Design review of a nanobody against YerC/YecD

The target is the bacterial TrpR-related protein YerC/YecD, possibly a single domain of it. Its site is mostly helical, with a hydrophobic patch bordered by lysines, an arginine and several acidic residues.

Target sequence: MQVSRKKLNKNIKNQINEIFNQVITDIKTPTEASDFFSGLLTDTEKQALVKRLAIAIFLDKGRSYENIKNILKVSSATIATVNEHLGDPGVQMALRKIKAEDWANAWTDKITNLVGKLLPAK

Starting nanobody (VHH) sequence: QVQLQESGGGLVQAGGSLRLSCAVSGIRVRKRMVYWYRQAPGKQRELVAIILLLDFAEYADSAKGRFTISRDNTKNTVYLQMDNLKPEDTAVYYCNADTFDTDYWGQGTQVTVSS

The predicted pose of the binder on its target:
Amino acid sequence: MQVSRKKLNKNIKNQINEIFNQVITDIKTPTEASDFFSGLLTDTEKQALVKRLAIAIFLDKGRSYENIKNILKVSSATIATVNEHLGDPGVQMALRKIKAEDWANAWTDKITNLVGKLLPAK
Amino acid sequence: QVQLQESGGGLVQAGGSLRLSCAVSGIRVRKRMVYWYRQAPGKQRELVAIILLLDFAEYADSAKGRFTISRDNTKNTVYLQMDNLKPEDTAVYYCNADTFDTDYWGQGTQVTVSS
């Protein structure tokens, strides 16, 4: 029995997507992430990905299109595309994780300074 | 408390090189966008370079091809290597780390390029 090429390709696509998502969730360190993306993406593809994330960050901070274009050397069309997806669950999740890390780092510094004031040098 | 301290400035002849350092405490530079700006007397502060995630960099047109931004995550330090310096590069150079909560600036380091 000949299986249609369309059906076989769809099943393979689903398996590849599931494996890809599993590999992503198993990455534990920035070094692992960097090695993974460097092994699979060209420099141009990595740069595009990094710039889209940077655009999302700048839009969320309220920076103007002109400011973003000057800093990142990207087109207004690219910024507009990212802005259209700014509300998407994946983008919002990424922004929340970045904000949480910044808040945690600032709070750690405040705690370290407070502890230093309460505990004299050894 | 977050502190940024630039160093490595000085007087250099045109065509020479300098390496600026921005030592950072209180936050990790590993996952930050870190900037180098400069300000010449009587001029507005201008972006020179930015280091992005995965160590991608962007440069002002005046710096591209001559300047290289990099970071050392173990020393929590960002560098600006400046080659083939020109008198128009004379300025105070500042590093900046921009978080969602606060915009952190260093005190600046003077770079003077003599003709």

Residues are numbered sequentially along each chain, not by an antibody scheme. Every structure and outcome here was computed, and nothing was measured.

In the starting model, the binder's CDR1 and CDR2 covered target Val50, Ala54, Ile57 and Leu72, while CDR3 lay against target Lys61, Ile98 and Asp102. Each design was made from the best one so far, called the template, and compared with it.

The first design changed Glu58 to Lys in CDR2, and the predicted effect was strongly negative. The glutamate had formed a salt bridge with target Lys51 and a hydrogen bond with Gln47, while resting against Leu72 and Lys73. With lysine, the binder could not be placed reliably. A positive charge between two target lysines probably turned attraction into repulsion.

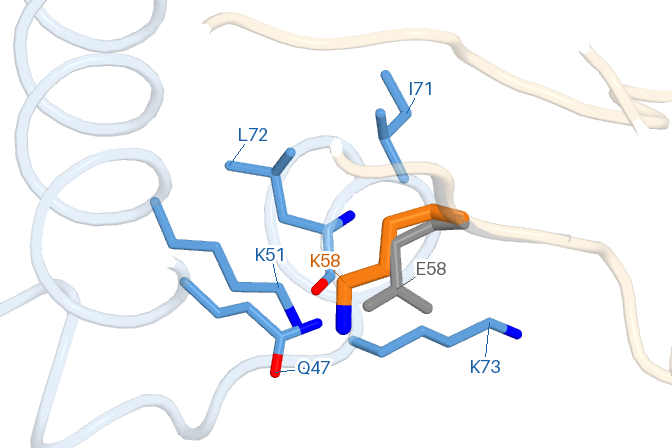
Glu58 to Lys, laid onto the template's pose, with the old side chain in gray, the new one in orange and target Gln47, Lys51, Leu72 and Lys73 in blue. These views use one predicted model apiece and draw its polar contacts as dashes; the text goes by what most predictions agree on, which may be fewer bonds.

Phe100 to Asn, in CDR3, came out behind in the prediction. The phenyl ring had sat among target Ile57, Asp60, Lys61, Ile98 and Lys99, and the residue's backbone had hydrogen-bonded to Asp102. The mutant gave no dependable model of the complex. A small polar amide presumably could not fill a pocket lined by isoleucines and the carbon chains of lysines.

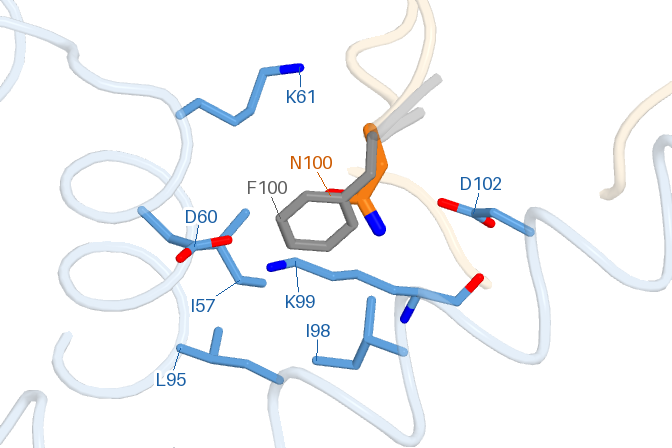
Phe100 to Asn, with target Ile57, Asp60, Lys61, Ile98 and Lys99.

Ile50 to Thr in CDR2 was combined with Thr99 to Ile and Phe100 to His in CDR3, and the set was predicted to be damaging. In the template, Ile50 touched target Ile71, Thr99 met target Asp102 and made a backbone hydrogen bond to Lys61, and Phe100 filled its pocket. The new binding geometry was uncertain. Greater polarity at two hydrophobic contacts may have mattered, but no single mutation can be blamed.

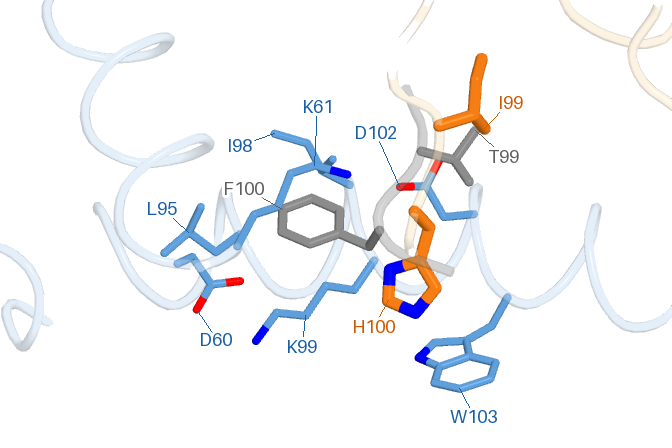
Phe100 to His and Thr99 to Ile, with target Asp60, Lys61, Ile98, Asp102 and Trp103.

Leu52 to Ile, in CDR2, was predicted to be tolerated, with no clear gain. Both isomers contacted target Val50 and Leu72, and a hydrogen bond appeared elsewhere between binder Tyr35 and target Arg63. This spot seemed to accept either branching pattern in an aliphatic side chain of this size. The template kept leucine.

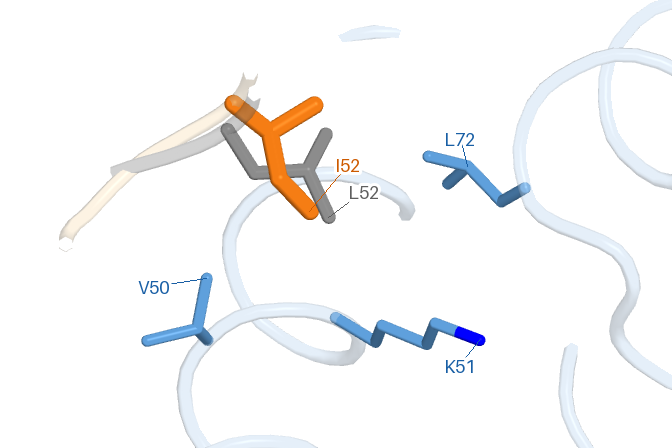
Leu52 to Ile, with target Val50, Lys51 and Leu72.

With Met33 to Trp in CDR1, the modelled interface deteriorated sharply. Methionine had fitted against target Ala54, Ile57 and Phe58, whereas the tryptophan design had no trustworthy placement. Since both residues are hydrophobic, shape is the likelier cause: a rigid indole may not fit where a slim, flexible chain did.

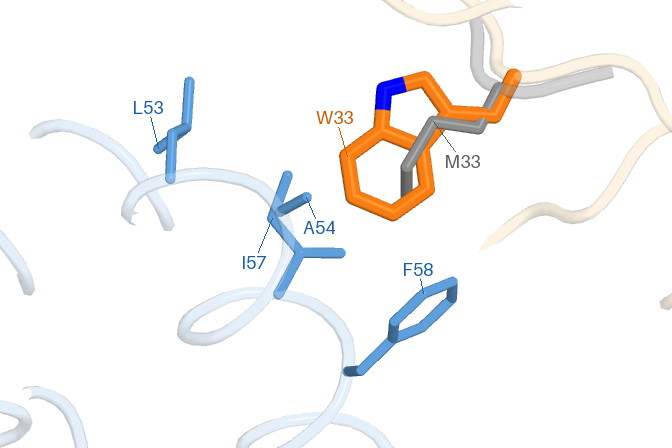
Met33 to Trp, with target Leu53, Ala54, Ile57 and Phe58.

Phe56 to Ser, in CDR2, had a negative predicted effect. The ring had lain along target Asp43, Lys46, Gln47 and Val50, and without it the binder's position was unresolved. In this template, CDR2 apparently depended on that broad contact, which serine is too small to supply.

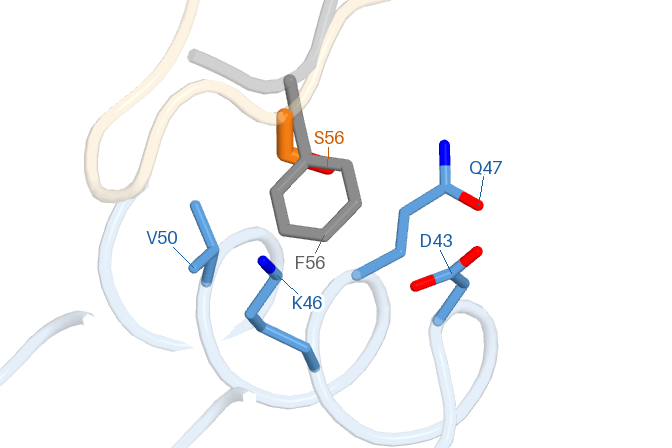
Phe56 to Ser, with target Asp43, Lys46, Gln47 and Val50.

Asp101 to Ile, in CDR3, came out far ahead in the prediction. The aspartate had only grazed target Asp102 and Trp103, while isoleucine settled against both and reached Ala106. Binder Gln1 also gained packing with target Asp109, and binder Leu52 with target Lys51. The mutation plausibly helped twice, removing a negative charge beside an acidic residue and covering nonpolar surface. This design became the template.

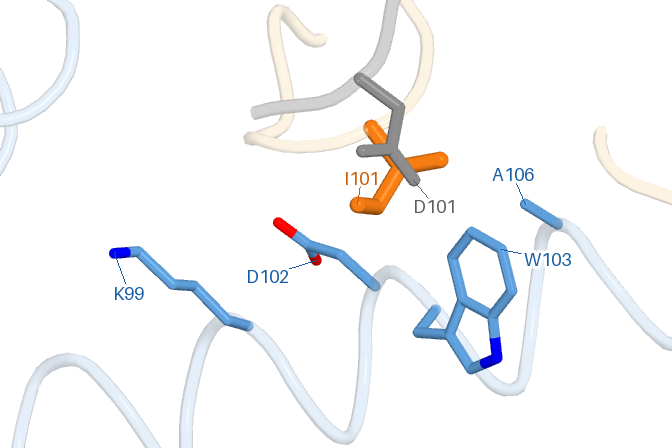
Asp101 to Ile, with target Lys99, Asp102, Trp103 and Ala106.

Phe100 to Ser was predicted to be damaging. Serine kept the backbone hydrogen bond to target Asp102 and added another hydrogen bond to it, but all of the ring's packing disappeared, as did that of binder Gln1 against target Asp109. The added polar contact apparently did not make up for an empty pocket.

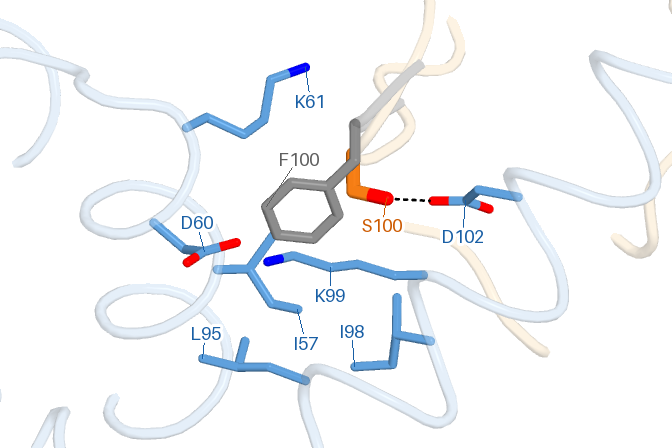
Phe100 to Ser, with target Ile57, Lys61, Ile98, Lys99 and Asp102.

Changing Asp98 to Glu in CDR3 left the prediction about level. Both acids formed salt bridges with target Lys61 and Arg63. The longer glutamate also leaned on Lys61, while binder Gln1 lost its packing with target Asp109. The charge pairing seemed to work at either length, and the template retained aspartate.

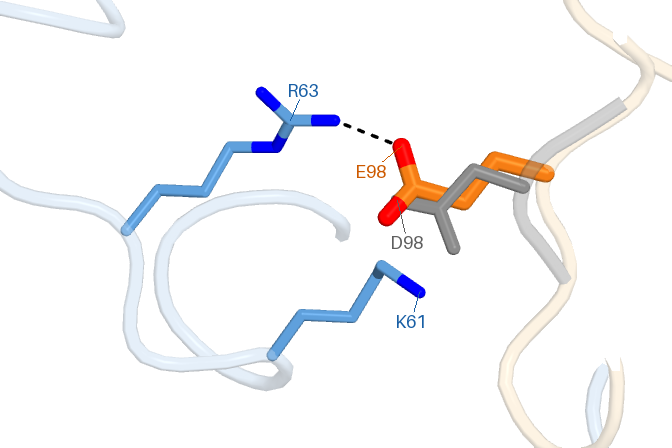
Asp98 to Glu, with target Lys61 and Arg63.

Leu52 to Trp fell far behind in the prediction. Leucine had contacted target Val50, Lys51 and Leu72, but tryptophan kept only Val50 and turned toward Leu53, Ala54 and Ile57. Binder Leu53 lost target Val50, binder Phe56 exchanged target Lys46 for Lys51 and Leu72, and binder Gln1 lost its packing with target Asp109. The bulky ring probably disturbed the seating of CDR2, despite making contacts of its own.

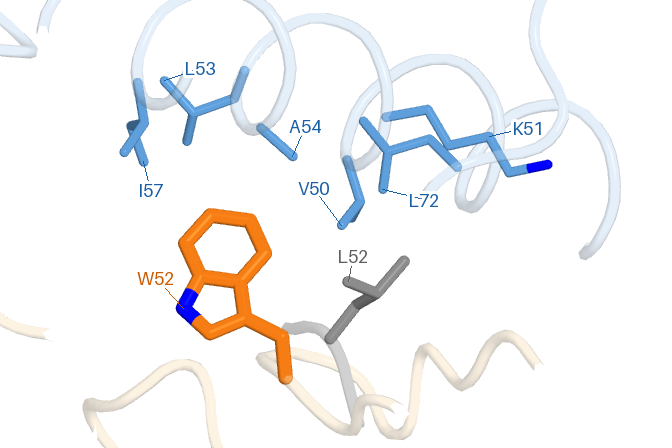
Leu52 to Trp, with target Val50, Lys51, Leu53, Ala54, Ile57 and Leu72.

With Phe100 to Tyr, the modelled interface improved. Tyrosine preserved the ring's contacts with target Ile57, Asp60, Lys61, Ile98, Lys99 and Asp102, along with the backbone hydrogen bond, and added a hydrogen bond to Asp60. The gain most likely came from its hydroxyl finding an acceptor while the ring still filled the pocket. Tyr100 joined Ile101 in the template.

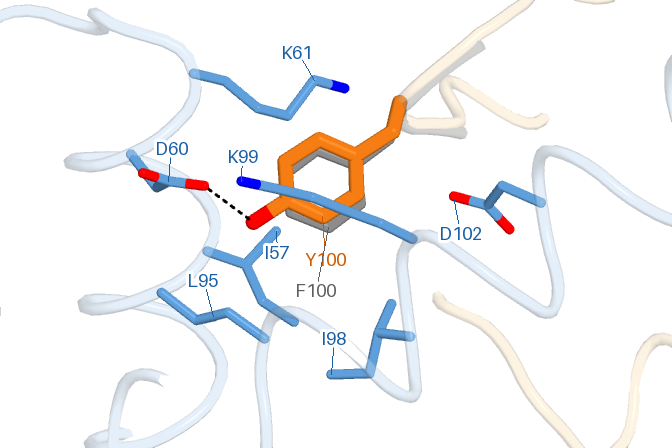
Phe100 to Tyr, with target Ile57, Asp60, Lys61, Ile98 and Asp102.

The predicted effect of Tyr100 to Asp was strongly negative. Aspartate held on to target Lys99 and Asp102 but lost Ile57, Lys61 and Ile98, and it put a negative charge near Asp60, formerly a hydrogen-bond partner. Binder Leu53 gained contact with target Leu53, and binder Leu52 lost target Lys51. Repulsion probably compounded the loss of hydrophobic packing.

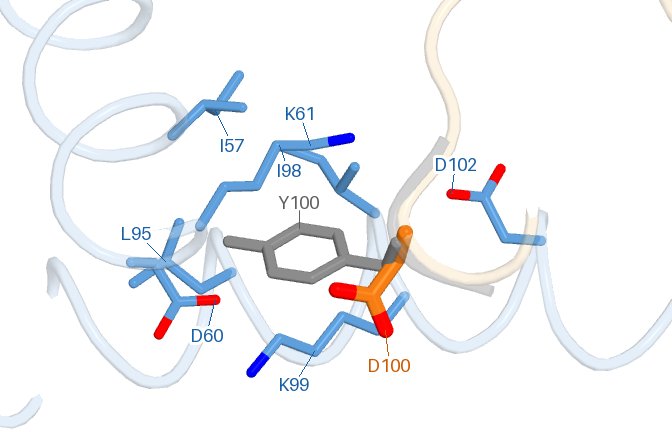
Tyr100 to Asp, with target Ile57, Asp60, Lys61, Lys99 and Asp102.

Tyr100 to Ile was predicted to be severely damaging. Isoleucine retained target Ile57, Ile98 and Lys99 and the backbone hydrogen bond to Asp102, but no longer reached Asp60 or Lys61. A salt bridge between binder Asp61 and target Lys73 also vanished. Hydrophobicity alone seemed insufficient here, suggesting that the length and flat face of the ring mattered.

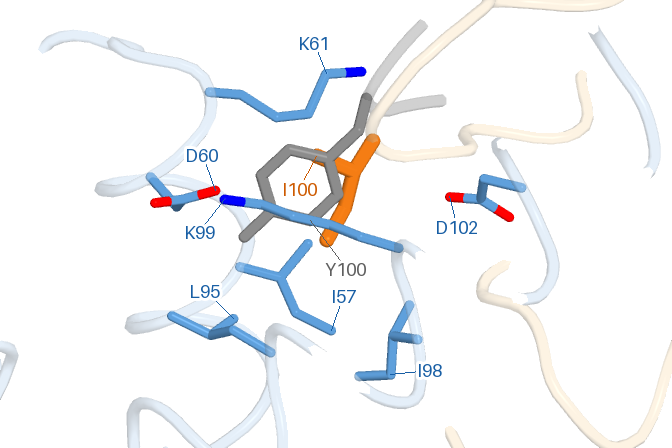
Tyr100 to Ile, with target Ile57, Asp60, Lys61, Ile98 and Lys99.

Ile101 to Met was neutral in the prediction. Methionine covered the same target residues, Asp102, Trp103 and Ala106, so either nonpolar chain appeared adequate. Added contacts of binder Arg30 with target Pro30, and of binder Phe56 with target Asp43, brought no clear benefit. Isoleucine stayed in the template.

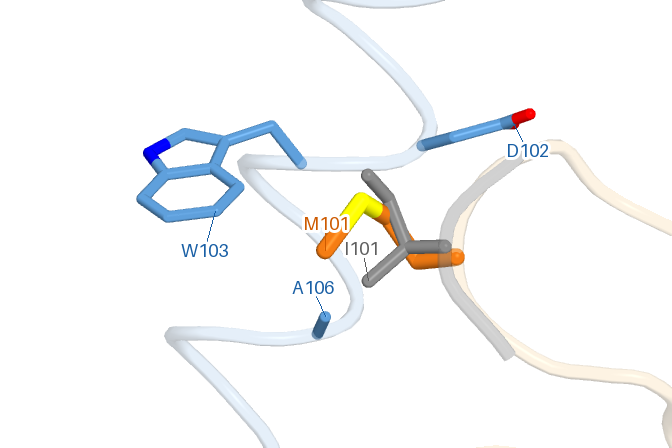
Ile101 to Met, with target Asp102, Trp103 and Ala106.

Lys31 to Gln in CDR1 was combined with Leu53 to Tyr and Phe56 to Ser in CDR2, and the set was predicted to be advantageous. Position 31 traded a salt bridge with target Glu101 for contact with Pro30. Where binder Leu53 had met only target Val50, tyrosine also reached target Leu53 and Ile57. Ser56 merely brushed target Lys46, Gln47 and Val50, which phenylalanine had covered. Elsewhere, binder Leu54 gained target Ser34 and Phe37, and binder Arg30 gained target Pro30.

Phe56 to Ser had been unfavorable alone in the starting design, so the wider hydrophobic contact of binder Tyr53 and Leu54, or the revised CDR3, may have compensated for it. The individual contributions cannot be separated. All three mutations passed into the template.

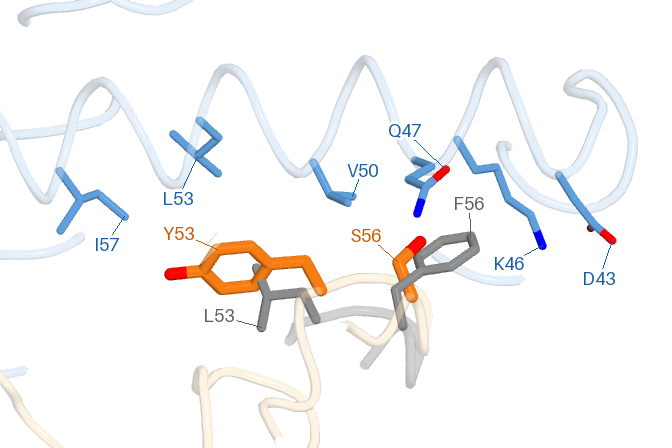
Phe56 to Ser and Leu53 to Tyr, with target Lys46, Gln47, Val50, Leu53 and Ile57.

Gly26 to Ala, in CDR1, made no appreciable difference to the prediction. Both residues only skimmed target Asn105, so the added methyl group seemed to find nothing to engage. Glycine was kept.

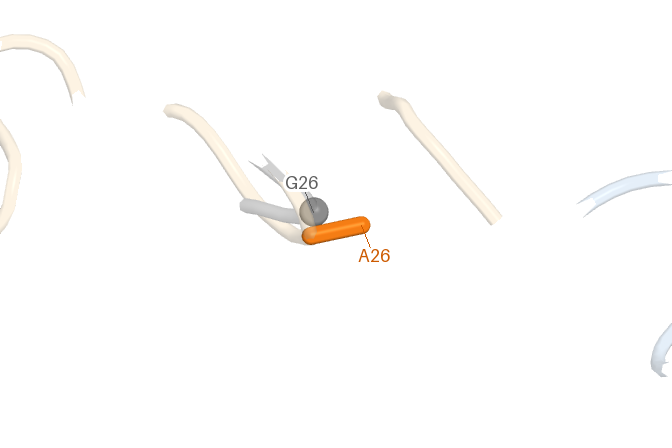
Gly26 to Ala, with no target residue near enough to be drawn.

The best design overall carried Lys31 to Gln, Leu53 to Tyr, Phe56 to Ser, Phe100 to Tyr and Asp101 to Ile. It came out far ahead of the starting nanobody in the prediction, and its interface was modelled with confidence.

Final sequence: QVQLQESGGGLVQAGGSLRLSCAVSGIRVRQRMVYWYRQAPGKQRELVAIILYLDSAEYADSAKGRFTISRDNTKNTVYLQMDNLKPEDTAVYYCNADTYITDYWGQGTQVTVSS

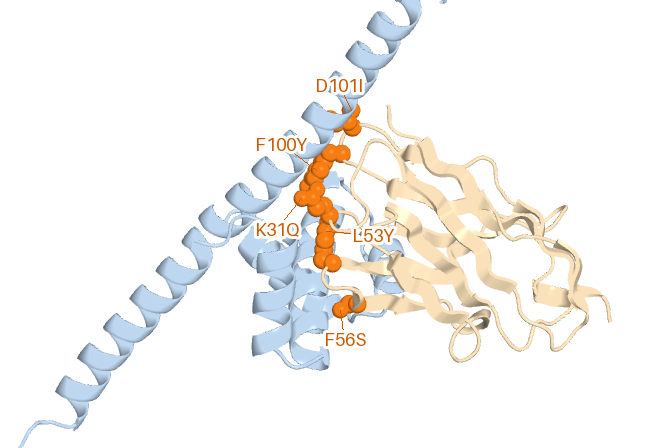
The whole final complex, with the target in pale blue, the binder in pale orange and the side chains that differ from the start as orange spheres.

Against this target, the predictions favor a binder anchored by CDR3. Position 100 did best with a large aromatic ring between target Ile57, Lys61 and Ile98, preferably tyrosine, which also hydrogen-bonded to Asp60. Position 101 favored a nonpolar chain, isoleucine or methionine, over target Trp103 and Ala106. Acidic residues suited the basic edge of the site, with Asp or Glu at binder position 98 facing target Lys61 and Arg63, and binder Glu58 facing target Lys51.

On the hydrophobic patch, the predictions favor moderate size at binder positions 33 and 52: methionine at the former, and leucine or isoleucine at the latter. Binder Tyr53 is supported only together with Gln31 and Ser56. The predictions argue against tryptophan at 33 or 52, lysine at 58, aspartate at 101, small polar, acidic or aliphatic residues at 100, and removing the ring at 56 without added contacts elsewhere.